# Side-chain changes in a minibinder against a Cellvibrionales MarR-type protein

The target is an HTH MarR-type domain-containing protein from Cellvibrionales, or possibly one domain of it.

Target sequence: MARTNKRAKDNITEEAFQKLLDSPPPASLLPLTLNAFYWVDDSLQNLLKKNGWPNITRLQSQVLTCIDYGLIRTADIARHGGVSRQVVNRSVNELVNLGFLELTPDPDDKRAKVIEPTEEGKRIVLCALESLNEIEKVLAERIGADKLKLLRDILEMPRGAPLE

Starting binder sequence: SEEAFNIAKAFFGEVRNMLELEELIKGFSPESKRLLRRAWRLYRHALISYGEERDEVLEELEDVLDELAEVMSRE

In silico complex, binder last:
């Protein structure tokens, strides 16, 4: 009886695993969105390099994206990205050393500093925006313009607060 | 407030980046531009925030929009 029950449990576990292999669930959104980000960022870095700009790290690219979304304080960038303020500060300083960003006093709160692009930073941002348009054009050619438009529309829909 | 958010959405909703913002506001006075840039940043911050953080951002946005209205009434 106990031996038969052990074999039955082993068979059930093996059978369940085999059913998973035979009919796998769809890929979860986490790796899908992450890999999509990597593809876009890799393409962007290649185009920036082609136009004579230095490579920037993925974290530096993420910092620039946050600034474009209006997150101009390192605390806000850290909160949004789920990384430490120390990590964000290092990346901002690297971008300052590259001549793309500067820290300036907040005109609305003299106790704070905000991140601003330099004139050279504005030029790399313009090149990045033009590059992103080209990337999306190529993606539309590969997967279909209607599908890319639908994907953009879906990603722009509000998602609400993260689950608690 | 959500009213402040909806006002900002009507004005900034099609603005995708800081370069498009500068084109949109190029005809405004320097004081108005400063307030418009701040309102735009707050609107964008609200798009990706929630809970107490979002409430605080929207309250500040309302204050900025009120100040902007006052400045523009003097111009």
């Amino acid at each position: 009886m106990a031996r038969t029950n052990k074999r039955a449990k082993d068979n059930i576990t093996e059978e369940a695993f085999q059913k998973l292999l035979d009919s796998p669930p769809p890929a979860s959104l986490l790796p899908l969105t992450l890999n999509a980000f990597y593809w876009v960022d890799d393409s962007l870095q290649n185009l920036l390099k082609k136009n004579g700009w230095p490579n920037i790290t993925r974290l530096q690219s993420q910092v620039l994206t946050c600034i474009d979304y209006g997150l101009i304080r390192t605390a806000d960038i850290a909160r949004h990205g789920g990384v430490s303020r120390q990590v964000v500060n290092r990346s901002v300083n690297e971008l300052v050393n590259l001549g793309f960003l500067e820290l300036t006093p907040d005109p609305d709160d003299k106790r704070a500093k905000v991140i601003e692009p330099t004139e050279e930073g504005k030029r790399i941002v313009l090149c990045a925006l033009e590059s992103l348009n080209e990337i999306e054009k190529v993606l539309a050619e590969r997967i279909g313009a209607d599908k890319l438009k639908l994907l953009r529309d879906i990603l722009e829909m509000p998602r609400g607060a993260p689950l608690e | 407030s959500e009213e402040a958010f909806n006002i900002a959405k009507a004005f900034f909703g099609e603005v995708r980046n800081m370069l498009e913002l500068e084109e949109l506001i190029k005809g405004f006075s320097p004081e108005s531009k400063r307030l418009l840039r701040r309102a735009w940043r707050l609107y964008r911050h609200a798009l990706i925030s929630y809970g107490e953080e979002r409430d605080e951002v929207l309250e500040e946005l309302e204050d900025v929009l009120d100040e902007l209205a006052e400045v523009m009434s003097r111009e």

All structures and binding outcomes described here come from computation, and none has been measured.

## N6→Q/L19→W

The first mutant changes N6 in the binder's first helix and L19 in its second. Neither has assignable contacts, because the starting binder cannot be placed reliably on the target. The pair is expected to help, and this mutant becomes the running best.

W19 rests against target K122, while Q6 makes no lasting contact. A broad indole ring suits the hydrocarbon stem of a lysine and may provide an anchor, although this mutant cannot separate the two changes.

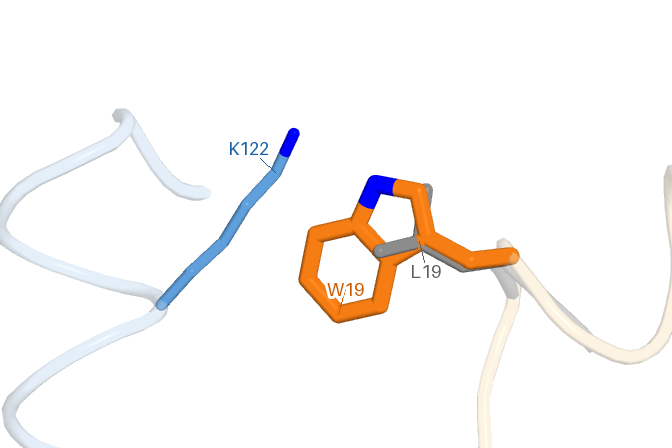
L19→W near target K122, with the two binders superimposed, the old side chain in gray, the new one in orange and target residues in blue. These views use one predicted model apiece and draw its polar contacts as dashes; the text follows the consensus of the predictions, so the two can differ.

## R41→H/I48→Q

Both positions lie in the binder's third helix, where R41 lies against target G70 and I72, and I48 against target Y69 and H80. The mutant is a much poorer predicted binder, and the running best stands.

No dependable docking remains. Histidine lacks arginine's reach, and glutamine brings a polar amide to a spot between two rings, so either change could be responsible.

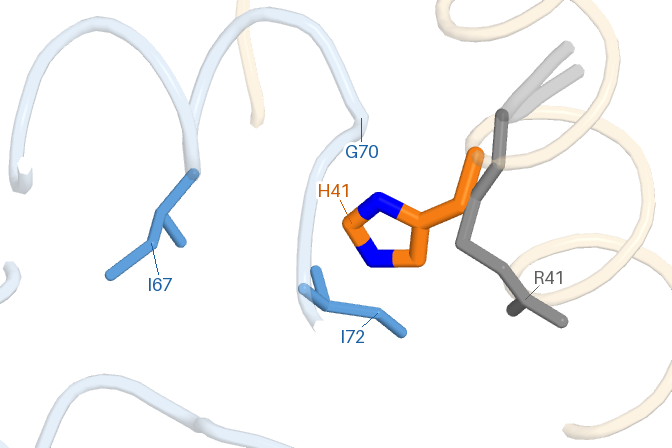
R41→H with target I67, G70 and I72.

## W40→Y

W40, also in the third helix, has no consistent contact with the target. Replacing it with tyrosine is predicted to be helpful, and the change joins the running best.

Y40 has no consistent partner either, so the contacts do not explain the gain.

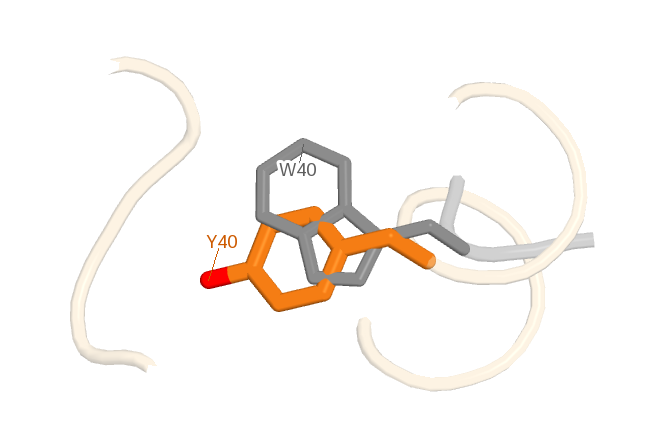
W40→Y, with no target residue close enough to be drawn.

## R41→Y

This mutant changes only binder R41, the residue lying across target G70 and I72. Tyrosine here is expected to hurt badly and is not kept.

The binder's position becomes uncertain. A flexible arginine can follow the backbone exposed at a loop glycine, which a rigid ring may be unable to do.

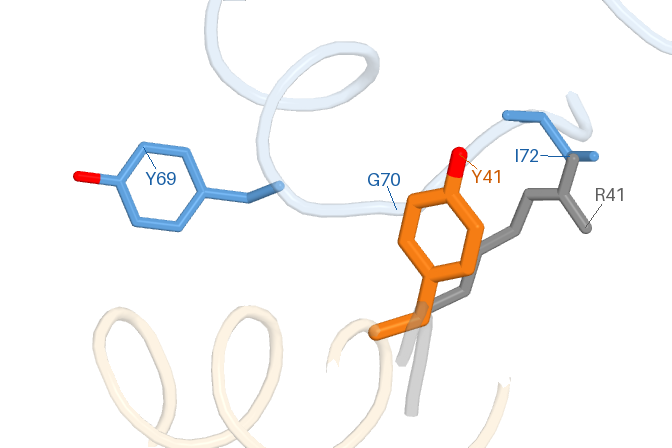
R41→Y with target Y69, G70 and I72.

## R44→W

Binder R44, in the third helix, forms a salt bridge with target D68, hydrogen-bonds to that residue's backbone and leans on target Y69. The change is predicted to be very harmful, so R44 stays.

The mutant has no reliable placement. Tryptophan cannot supply a countercharge for D68, and its bulk may also be hard to accommodate.

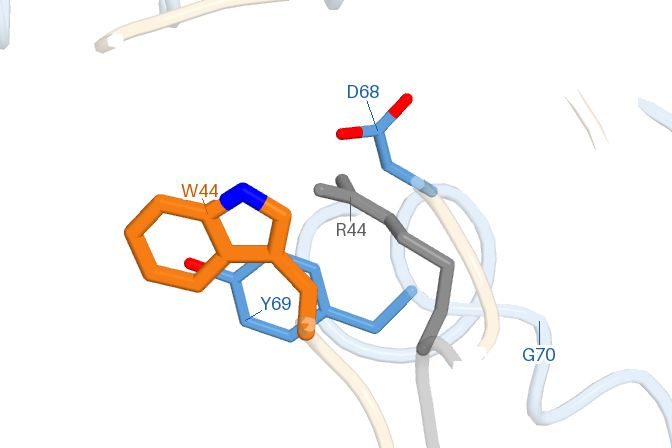
R44→W with target D68, Y69 and G70.

## R44→L

Here leucine replaces the same arginine, the partner of target D68 and Y69. The result is a poorer predicted binder than the running best, and it is set aside.

L44 still touches Y69, but the salt bridge and hydrogen bond to D68 are gone. Nonpolar contact appears to do only part of this position's job, which may be why leucine costs less than tryptophan yet still falls short of arginine.

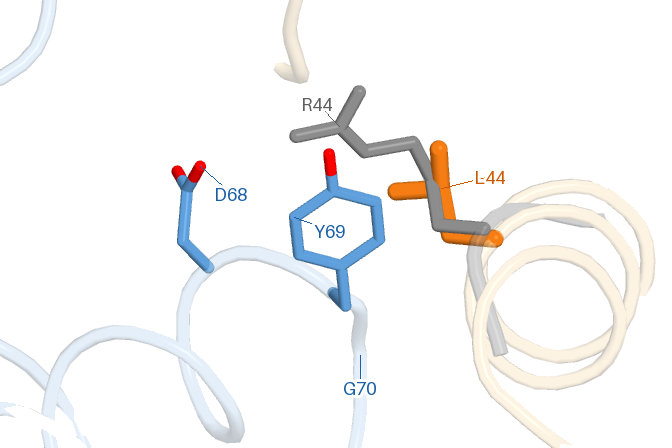
R44→L with target D68, Y69 and G70.

## I48→K

Binder I48 sits against the rings of target Y69 and H80. Lysine in its place is expected to hurt severely, and the running best keeps isoleucine.

The model no longer settles on a binding mode. The site probably prefers a compact hydrophobic group to a long charged one, a reading consistent with the earlier mutant containing Q48.

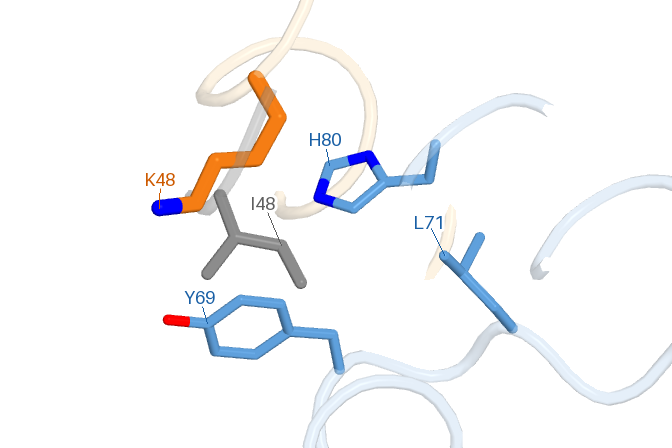
I48→K with target Y69, L71 and H80.

## R41→L/R44→F

Two third-helix arginines change together: R41, which contacts target G70 and I72, and R44, which engages target D68 and Y69. This mutant is a far poorer predicted binder, and neither change is carried forward.

Its docking is unresolved. Hydrophobic replacements remove positive charge from the face that meets D68 and its neighbors, but the loss cannot be divided between the two positions.

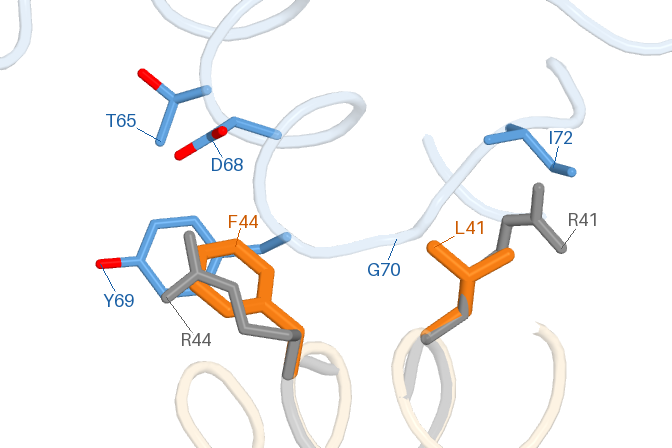
R41→L/R44→F in superimposed binders, with target T65, D68, Y69, G70 and I72.

## R38→K

R38 in the binder's third helix holds no steady contact with the target. The lysine mutant is a better predicted binder and takes over as the running best.

K38 just grazes D108 in a target loop. The change preserves the charge, and the shorter side chain may present it more conveniently to the aspartate, though so light a contact is thin evidence.

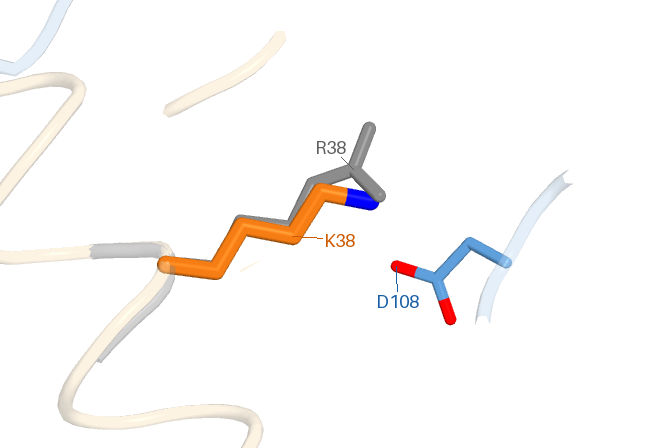
R38→K with target D108.

## N17→K

N17, in the loop before the binder's second helix, only brushes target D68 and L129. The change is predicted to be harmful and is dropped.

K17 nevertheless gains a salt bridge with D68 and lies against L129, so the contacts alone do not account for the outcome. Lysine might compete with binder R44 for D68, or the loop might prefer asparagine's backbone geometry.

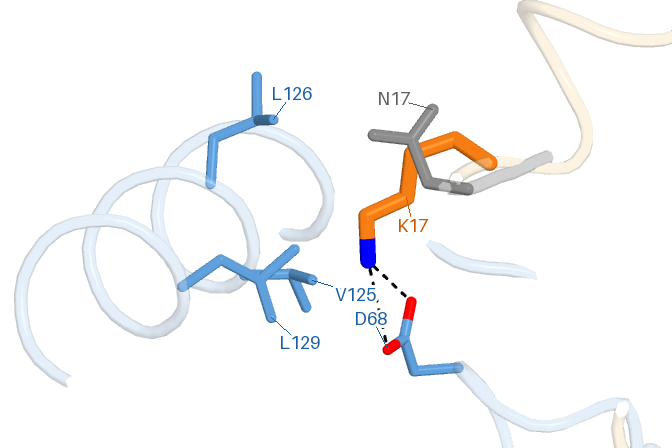
N17→K with target D68, V125, L126 and L129.

## M18→R

M18, in the binder's second helix, has no persistent partner on the target. Arginine is expected to help greatly, and R18 enters the running best.

The new side chain forms a salt bridge with target E116 and lies along P117, both in a strand. Arginine seems well matched to this pair, since its stem can cover the proline while its charged tip reaches the glutamate.

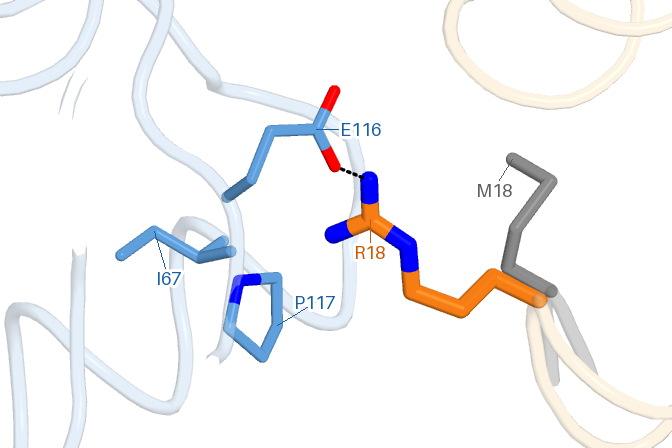
M18→R with target I67, E116 and P117.

## R41→K

This change keeps the positive charge of binder R41, which still rests on target G70 and I72. It is predicted to be very harmful, and the running best is unchanged.

The complex loses its well-defined arrangement, so charge alone is apparently insufficient. Together with the other replacements at 41, this suggests a need for arginine's particular length and flat guanidinium group.

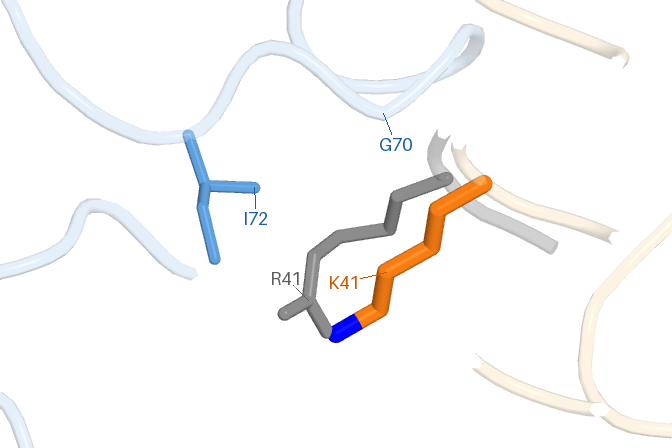
R41→K with target G70 and I72.

## R34→Y

Binder R34, early in the third helix, forms a salt bridge with target D108. Tyrosine makes the mutant a much poorer predicted binder, so it is not adopted.

Y34 still reaches D108, now through a hydrogen bond. A neutral hydroxyl seems to be an inadequate substitute for the charge pairing.

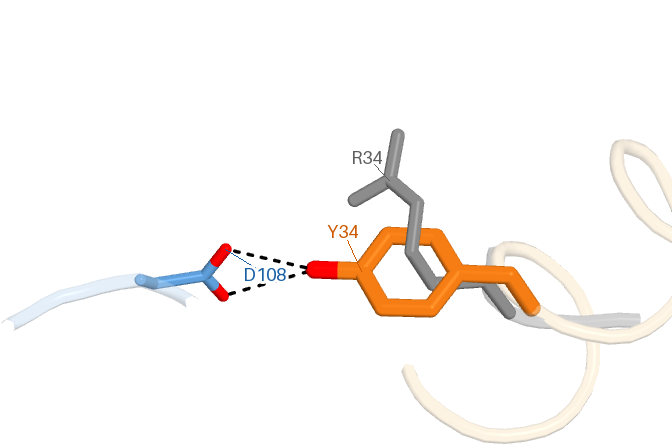
R34→Y with target D108.

## W19→L

In the running best, binder W19 is nestled against target P117, K122, V125 and L126. Restoring the original leucine is expected to hurt sharply, and tryptophan is retained.

The binder can no longer be positioned with confidence. Leucine is hydrophobic too, but is probably too small to cover this patch. Because Q6 is still present, this mutant shows that W19 matters in its own right.

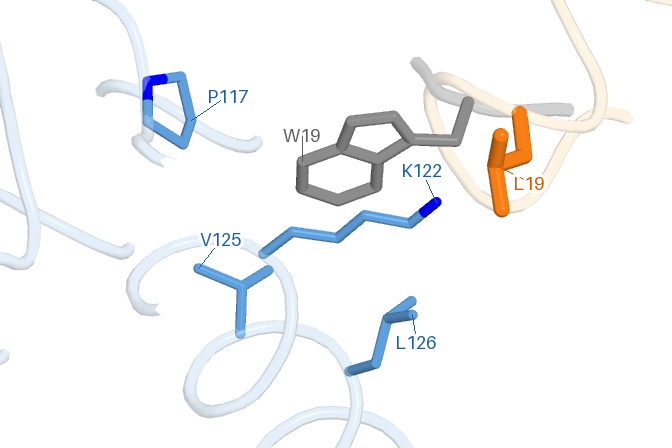
W19→L in superimposed binders, with target P117, K122, V125 and L126.

## W19→E/H45→R

This mutant changes W19, on the target's P117, K122, V125 and L126 patch, along with H45 in the third helix. H45 touches target L71 and makes a backbone-to-backbone hydrogen bond with target Y69. The pair is predicted to be highly harmful and is discarded.

No trustworthy pose emerges. Glutamate puts a charge on a largely nonpolar surface, and losing W19 could be enough to explain the result, so the effect of R45 remains unknown.

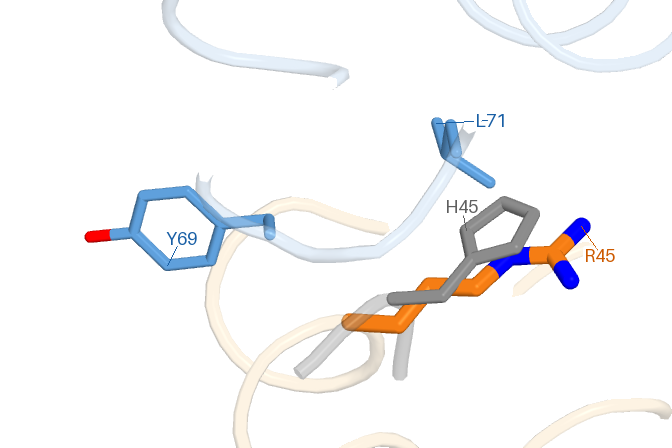
H45→R with target Y69 and L71.

## H45→M

Methionine replaces binder H45, which lies against target L71 and bonds through its backbone to target Y69. The mutant is a far poorer predicted binder, leaving the running best in place.

Its orientation on the target is uncertain. Methionine could in principle make the same backbone bond, so the side chain is the likely cause. The compact histidine ring may fit beside L71 in a way that lets the two backbones meet.

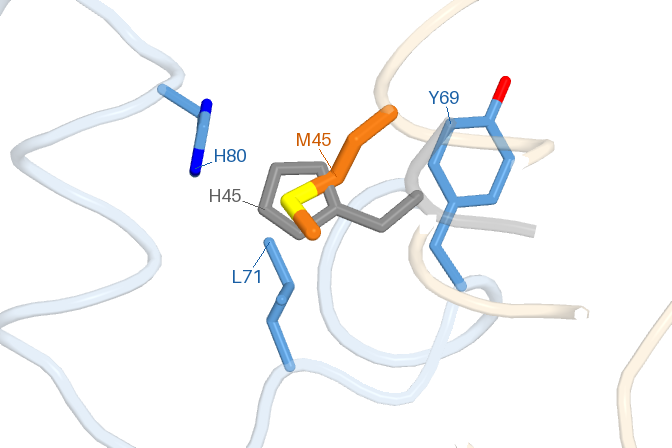
H45→M with target Y69, L71 and H80.

## R34→Q

Glutamine replaces binder R34, the salt-bridge partner of target D108. This change is expected to hurt a great deal and is not kept.

Q34 makes no sustained contact with the target. Tyrosine and glutamine are both neutral hydrogen-bond donors and both fare badly, which points to positive charge as the likely requirement.

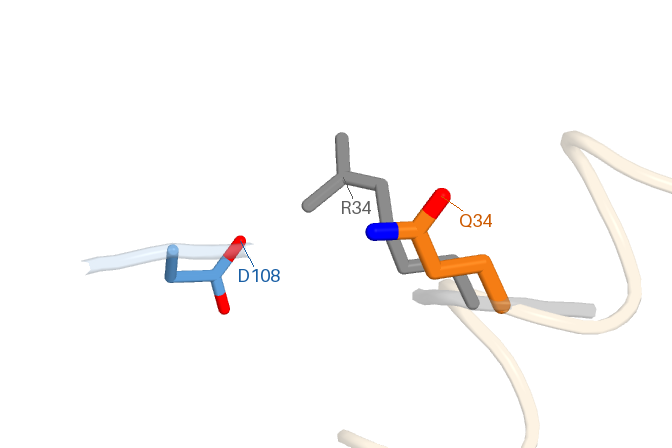
R34→Q with target D108.

## The resulting design

The best design overall is the M18→R mutant, which carries N6→Q/M18→R/L19→W/R38→K/W40→Y relative to the start. It is a far better predicted binder than the starting sequence, and its interface is modelled with confidence.

Final binder sequence: SEEAFQIAKAFFGEVRNRWELEELIKGFSPESKRLLRKAYRLYRHALISYGEERDEVLEELEDVLDELAEVMSRE

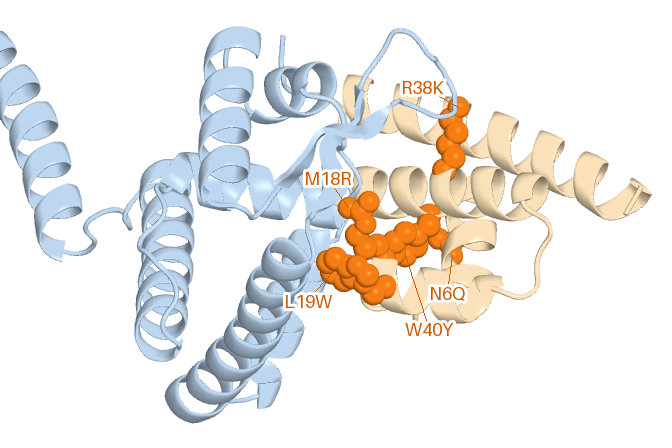
The whole final complex, with the target in pale blue, the binder in pale orange and the side chains that differ from the start as orange spheres.

## What the predictions favor

The binder's third helix carries the center of the interface, along target D68 to I72. The predictions favor arginine at 41 over G70 and I72, arginine at 44 to pair with D68, histidine at 45 beside L71, and a hydrophobic isoleucine at 48 against Y69 and H80. The same helix presents positive charge to target D108 through R34 and K38, whose light contact becomes a salt bridge in the final complex.

The second helix supplies a separate anchor. Position 19 favors a large aromatic side chain on target P117, K122, V125 and L126, and position 18 favors an arginine that reaches target E116.

Other contacts are modelled but untested by any change: binder L47 with target Y69, Y50 with target P162, and the fourth-helix residues E53 and E56 with target H80 and R79, respectively.

The predictions argue against shrinking W19, removing the charge at 34 or 44, putting a charge at 48, or replacing H45 with methionine. They also disfavor lysine at 41, despite its similarity to arginine, and at 17, despite the salt bridge it adds.